A helical minibinder against a conjugal transfer protein

The starting design was an 84-residue minibinder that laid its first helix across the strands and loops of a conjugal transfer protein from Enterobacteriaceae, with a second helix alongside. Every structure and effect described here came from computational prediction, not from measurement.

Target sequence: MAINRLVCQCLALSILGTAAFGVQAETQSFKCVYPKYSDHEGIHNAKNPMVFSFIIDTKTNKVYMTGNVSSVEVTPVPNGVNGNSFIETTPVGNVTVTTVMANGESVHSRSMVYPDGILASQYYGTCATN

Starting design: SMSLPELQAKKRRLMKKLRKLLYEWNAIFNRLMPGPPDGKENTEADIAADNARKAYLTDVIDALSPELKATRNAINDKLGLPHQ

Here is the predicted structure of the unmutated complex.
Amino acid sequence: MAINRLVCQCLALSILGTAAFGVQAETQSFKCVYPKYSDHEGIHNAKNPMVFSFIIDTKTNKVYMTGNVSSVEVTPVPNGVNGNSFIETTPVGNVTVTTVMANGESVHSRSMVYPDGILASQYYGTCATN
Amino acid sequence: SMSLPELQAKKRRLMKKLRKLLYEWNAIFNRLMPGPPDGKENTEADIAADNARKAYLTDVIDALSPELKATRNAINDKLGLPHQ
């Protein structure tokens, strides 16, 4: 529905507004759990599921990806179906992308760089609001 | 100056060294994820050591990158000369 795409962009601004939606939280967070992954050898069940949290500072619109022991600022990329992708870059050129759909479906994609190739993997799971 | 075969050998040595360093860097990056690969919980000391090692490896990799670039450029110079 075309109004949903406009509302998605306006909703980011409208969530910061006062209107009938009530008081907005200073931060929003959600937790993602990925029990499956794929790589060049196929599809696997993770012995230890990958878990990330995302923290959105609604005043600045900065997003932080928080793992077990580290936190990093990521670049949000909204999509036309009320979801987001989050881009992480690293000092050695690895890139990760976490895509989260409005219904909570998520994929975490990793491209790990070597001088003679790329090891790529995809992690499949779901995210939920904390 | 170095010959083309010497430059190609140097390039191979630099790439082999970088591969080893990136393998370790990526292994540390993956180990710092929630839920360690073998199900064993990391201690705070292990995590601090891993973060320090990763930072050190980043610096070494960054120092080697210009040397690899210079070696590749020297190879290109040798190959760009008209040798018909």

Along the binder's first helix, M15, R19, L22 and Y23 gathered around the target's Y114, P115 and D116. Further on, W25 and F29 lay against target T90, N26 hydrogen-bonded to target N94 and Y114, and the helix ended near target M50, F52 and N68. The second helix touched target V69, P91 and V92.

Judged against the starting design, P34F conferred a large improvement in predicted binding. The proline, at the end of the first helix, had rested on target N68, whereas phenylalanine reached M50, F52, M65 and R110 on the target's strands. The backbone of binder L32 also gained hydrogen bonds to the backbone of target V69 and S70. Covering a greasy patch and lifting proline's backbone constraints may both have helped. This mutant became the incumbent, the best design so far and the base for further edits.

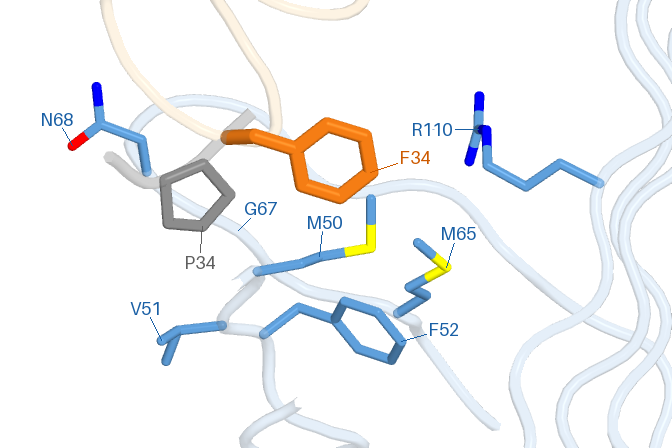
P34F beside target M50, F52, M65, N68 and R110, with the old side chain in gray, the new one in orange and target residues in blue. Throughout, dashed lines are the polar contacts of just the one model drawn; the text follows the consensus of the predictions, so the two can differ.

With Y23E/N30D, affinity for the target was predicted to increase. On the first helix, N30 had only grazed target R110 in the incumbent, while aspartate formed a salt bridge with it. Glutamate at 23 settled against target Y114, which the tyrosine had merely brushed. The new charge pair is a plausible cause, but the edits arrived together and neither can claim the gain. Both were carried forward.

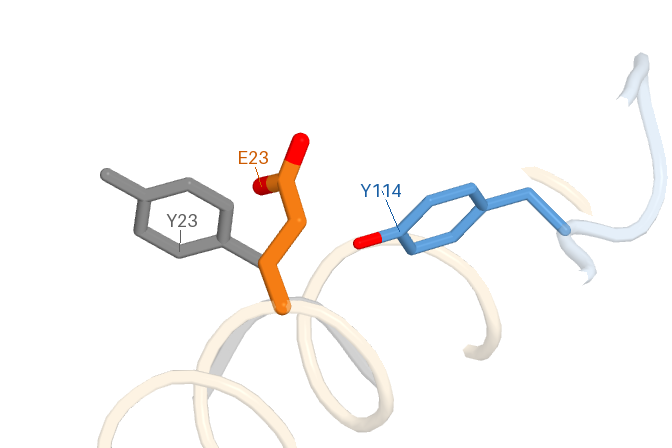
Y23E next to target Y114.

M33L, near the end of the first helix, disfavored binding in the model. Methionine had stretched across target M65, G67, S70 and V72. Leucine kept the backbone hydrogen bond to target N68 and added a hydrogen bond to S70, but its packing shrank to M65. A shorter, branched side chain probably could not fill the same space, and the incumbent stayed.

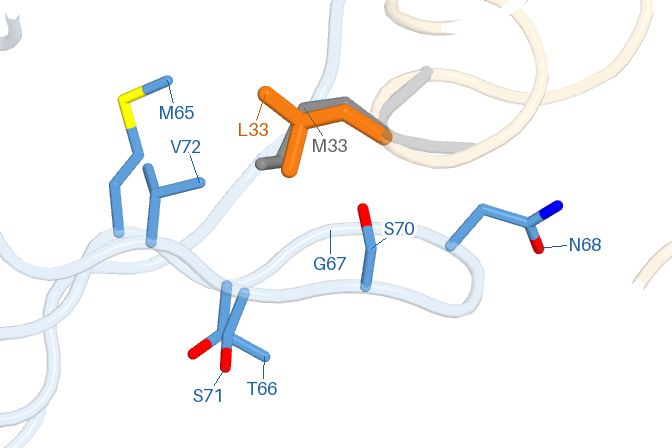
M33L among target M65, G67, N68, S70 and V72.

Following F34V, the complex showed essentially unchanged predicted binding. Valine still lay against target M50 and F52, though it fell short of M65. That suggested a modest hydrophobic side chain could serve this patch about as well as an aromatic ring. The incumbent kept its phenylalanine.

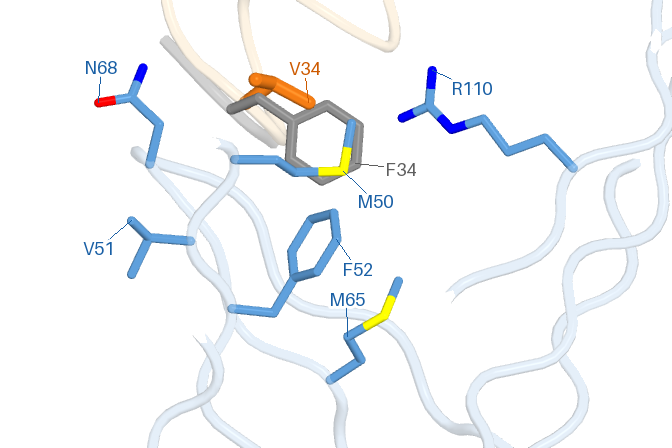
F34V facing target M50, F52 and M65.

When introduced into the incumbent, R19E/L68F impaired predicted binding. Arginine had run along target Y114, P115 and D116 and formed a salt bridge with the aspartate, a pairing that glutamate could not make. On the second helix, F68 made firmer contact with target P115, but binder R72 lost its hydrogen bond to that proline's backbone. Either loss could have contributed.

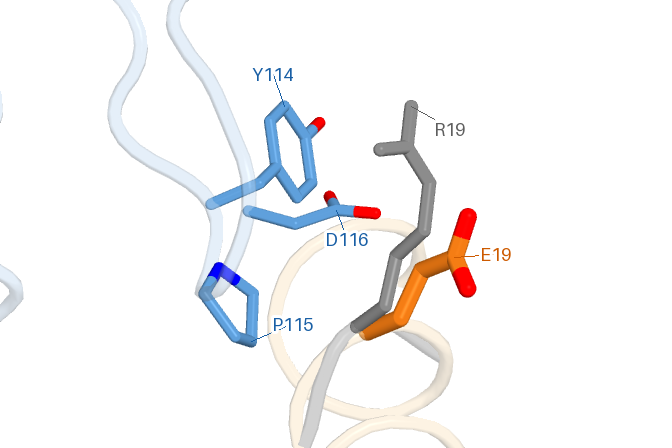
R19E alongside target Y114, P115 and D116.

Compared with the incumbent, R19I/M33Q conferred greatly diminished binding in the prediction. Isoleucine still touched target P115 and D116, but without the salt bridge. Glutamine hydrogen-bonded to target S70 while giving up methionine's packing, and N42 in the binder's loop let go of target N68 and V69. Weakening separate parts of the interface at once may explain the size of the drop.

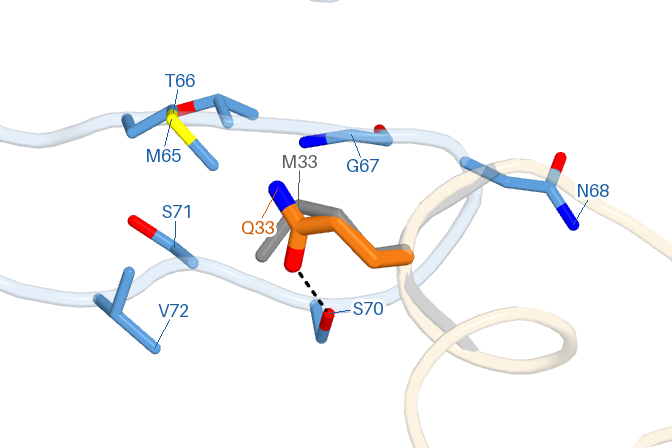
M33Q with target M65, G67, N68, S70 and V72.

With F29M/P36R, affinity was expected to stay about where it was. Phenylalanine had leaned on target E88, and methionine only skimmed S70, V72 and E88. In the binder's loop, P36 had hardly reached target N68, and arginine found no lasting partner. Neither original side chain seemed to contribute much that its replacement could not, and the edits were not kept.

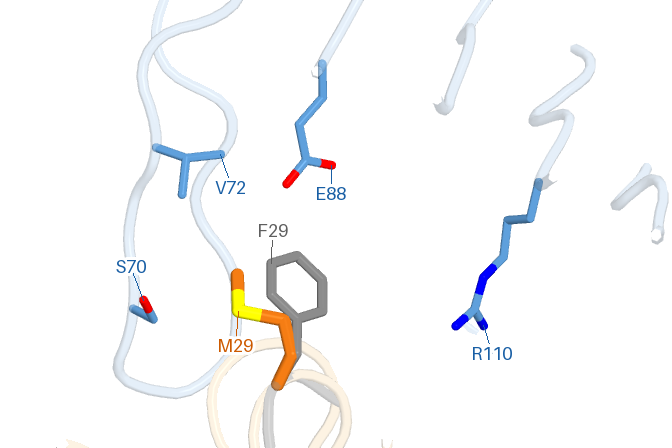
F29M near target S70, V72, E88 and R110.

L32M/L68I, an edit on each helix, disfavored predicted binding. Methionine at 32 preserved the backbone hydrogen bonds to target V69 and S70, along with the packing against V69. Isoleucine at 68 lost leucine's faint touch on target P115. Binder M15 also parted from target D116, and R72 lost its hydrogen bond to target P115, so the cost may have arisen around that loop.

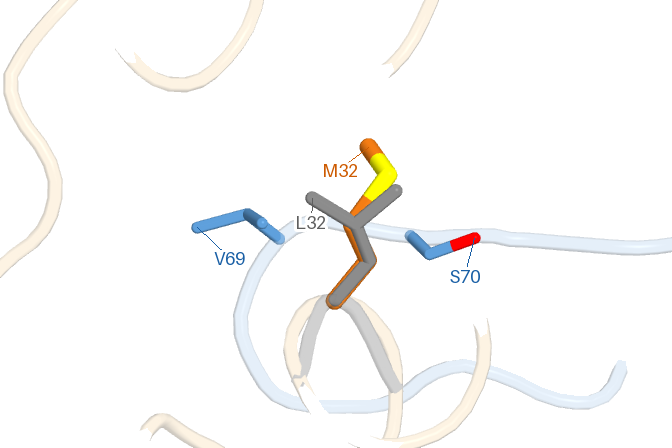
L32M beside target V69 and S70.

Following R31A/M33S, the modelled complex showed impaired binding. Binder position 31 stayed at the fringe of target N68 with either side chain. Serine at 33 held the backbone hydrogen bond to N68 but lost the packing against target M65, G67, S70 and V72. This pointed to the missing methionine, although the paired edits could not settle the matter.

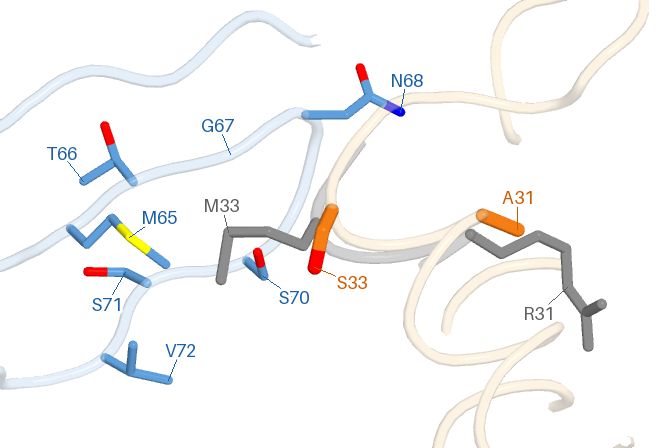
M33S and R31A by target M65, G67, N68, S70 and V72.

Introduced into the binder, E23S/D62E had no appreciable effect on predicted binding. Serine made only glancing contact with target Y114, where glutamate had rested against the ring. On the second helix, aspartate and glutamate at 62 were both marginal neighbors of target P91. Close contact from position 23 therefore looked dispensable, and the incumbent stood.

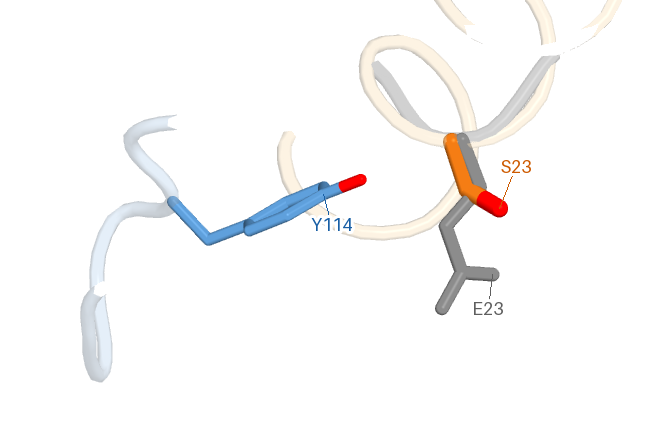
E23S next to target Y114.

Set against the incumbent, F29Y/D62Q conferred improved predicted binding. Tyrosine kept the ring against target E88 and added a hydrogen bond to it, as a hydroxyl beside a carboxylate readily can. Glutamine at 62 hydrogen-bonded to the backbone of target P91, offering a donor that aspartate and glutamate lack. Either bond, or both, could account for the gain. This mutant became the incumbent.

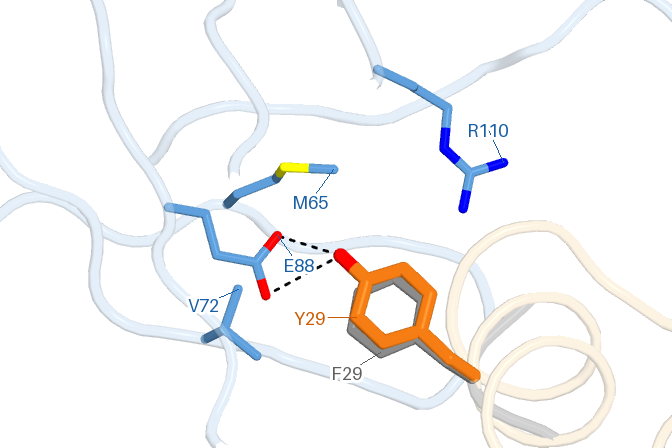
F29Y among target M65, V72, E88 and R110.

With F34I, computed affinity more or less stayed put. Isoleucine held on to target M50 but not F52 or M65, while the binder's neighboring M33 picked up contact with F52. As with valine, a smaller hydrophobic residue appeared adequate, perhaps helped by the methionine. Phenylalanine was retained.

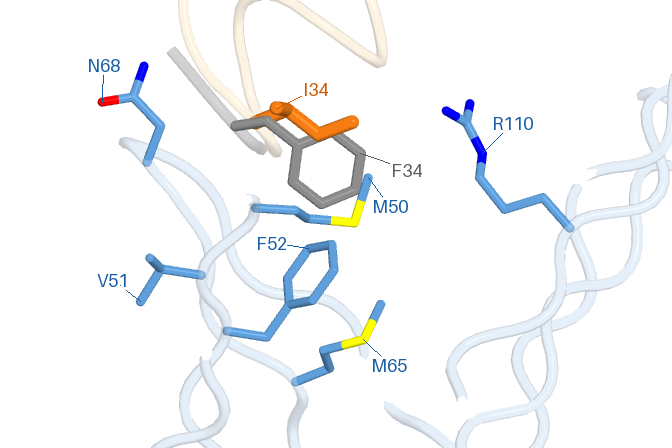
F34I facing target M50, F52 and M65.

L22W/Y29N, within the binding face of the first helix, strongly disfavored binding in the model. Asparagine at 29 lost both the packing and the hydrogen bond with target E88. Tryptophan kept leucine's contacts with target V92 and Y114 and reached P115, but binder L18 and R19 came off P115, and binder E23 came off Y114. The bulky ring may have crowded its neighbors away, compounding the loss at 29.

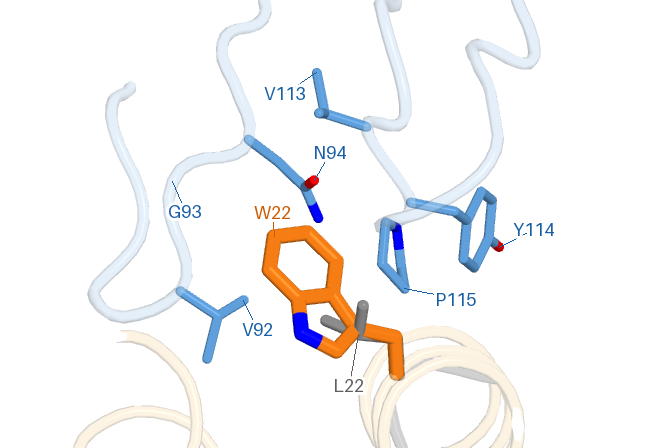
L22W against target V92, Y114 and P115.

After L22F/Q62R, the complex showed weaker predicted binding. Phenylalanine met target V92 and Y114 as leucine had, and arginine preserved the hydrogen bond to target P91 while also lying against it. Elsewhere, binder T58 shifted from target P91 to V92, and binder N42 slipped off target V69. These small changes did not clearly explain the decline.

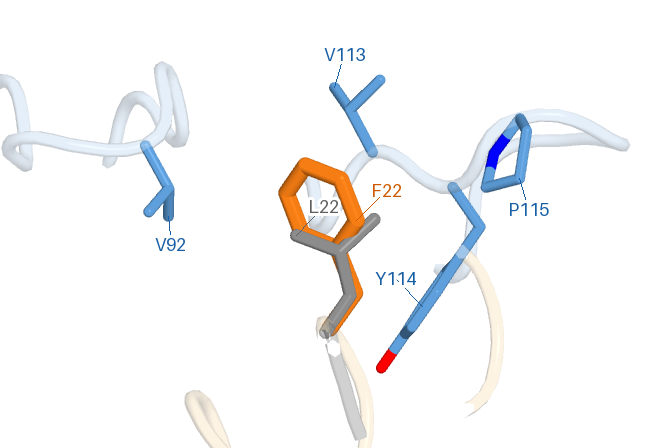
L22F against target V92, Y114 and P115.

When placed in the incumbent, N26K/M33D impaired modelled binding. Lysine touched target M112 and L119 but forfeited asparagine's hydrogen bonds to N94 and Y114. Aspartate at 33 traded methionine's packing for contact with target F52, a hydrogen bond to S70 and a salt bridge to R110, and it sat close to the like charge of target E88. The new interactions apparently did not cover the combined costs.

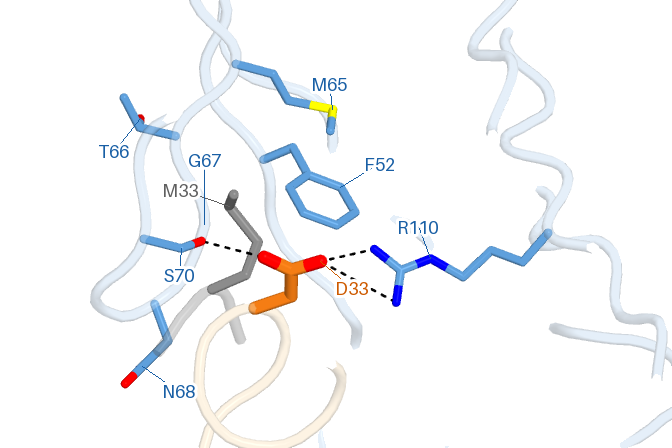
M33D among target F52, M65, N68, S70 and R110.

Judged against the incumbent, E23R/N26E conferred diminished predicted binding. Arginine at 23 rested on target Y114 much as glutamate had. Glutamate at 26 retained the hydrogen bond to target N94 and the contact with M112, but dropped the bond to Y114. That loss was a likely contributor, though the charge reversal at 23 could not be excluded.

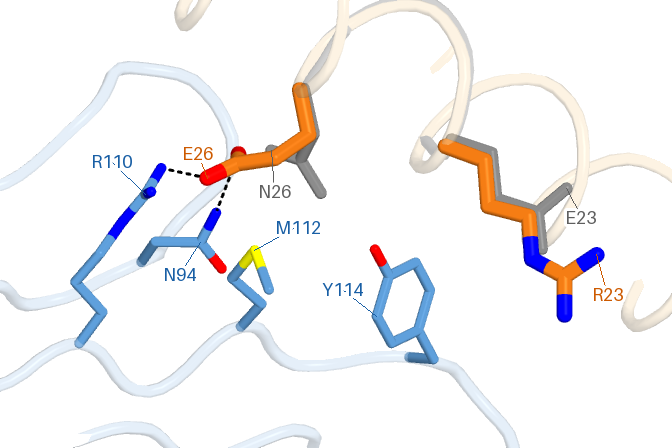
N26E and E23R near target N94, R110, M112 and Y114.

With N26L alone, affinity was predicted to decrease. Leucine, similar in size to asparagine, still sat against target M112, but its side chain could not hydrogen-bond to N94 or Y114. Binder N42 also lost touch with target V69. This single edit gave the clearest sign that position 26 depended on its polar amide.

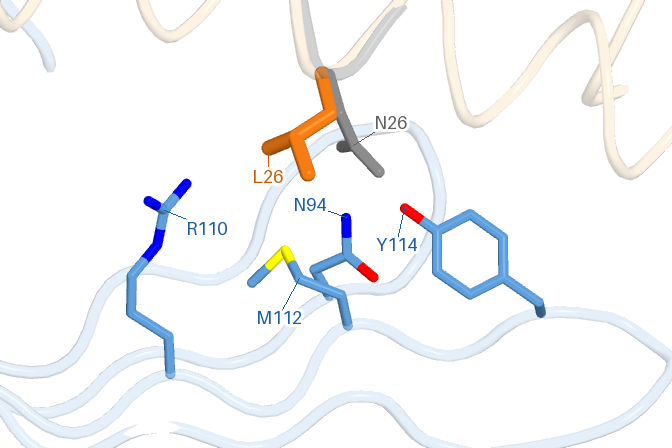
N26L near target N94, M112 and Y114.

F34A/R72P, both within the binding region, disfavored predicted binding. Alanine scarcely reached target M50 and left F52 and M65 without the ring's cover. Proline at 72 removed the hydrogen bond to the backbone of target P115 and may also have strained the second helix. The two effects could not be separated, and neither edit was kept.

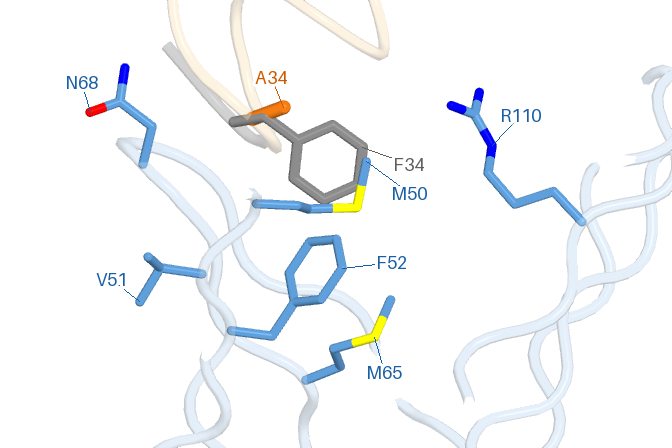
F34A facing target M50, F52, M65 and N68.

The best design overall carried Y23E/F29Y/N30D/P34F/D62Q. It was predicted to bind far better than the start, and its interface was modelled with confidence.

Final design: SMSLPELQAKKRRLMKKLRKLLEEWNAIYDRLMFGPPDGKENTEADIAADNARKAYLTDVIQALSPELKATRNAINDKLGLPHQ

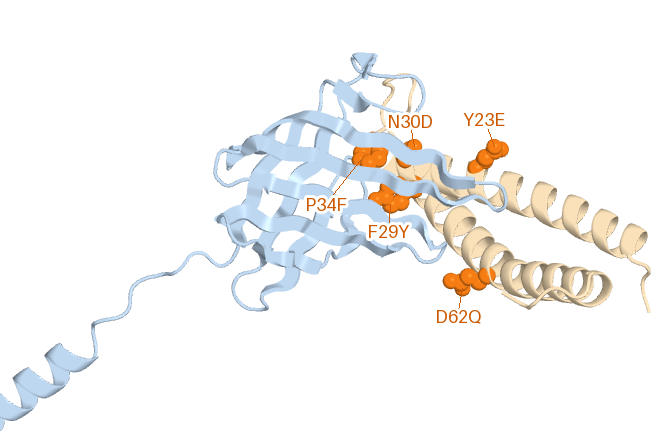
The final complex, with the target in pale blue, the binder in pale orange and the side chains that differ from the start as orange spheres.

For this target, the predictions favored a binder whose first helix ended in hydrophobic side chains. That meant a flexible methionine at 33 across target M65, G67, S70 and V72, and phenylalanine at 34 by target M50 and F52, with valine or isoleucine doing about as well. The backbone of binder residues 32 and 33 paired with the target loop from N68 to S70. Mid-helix, the preference was for asparagine at 26, bonded to target N94 and Y114, and leucine at 22 against target V92 and Y114.

Around these, the favored design matched polar partners, though the evidence came from paired edits: binder R19 with target D116, D30 with target R110, Y29 with target E88, and Q62 and R72 with the backbone of target P91 and P115, respectively. Position 23 looked more forgiving. The predictions argued against proline at 34 and against giving up M33 or the amide of N26. More tentatively, they also warned against aromatic bulk at 22, a short polar residue at 29, alanine at 34, and edits that loosened the arginines' hold on the target's P115 and D116.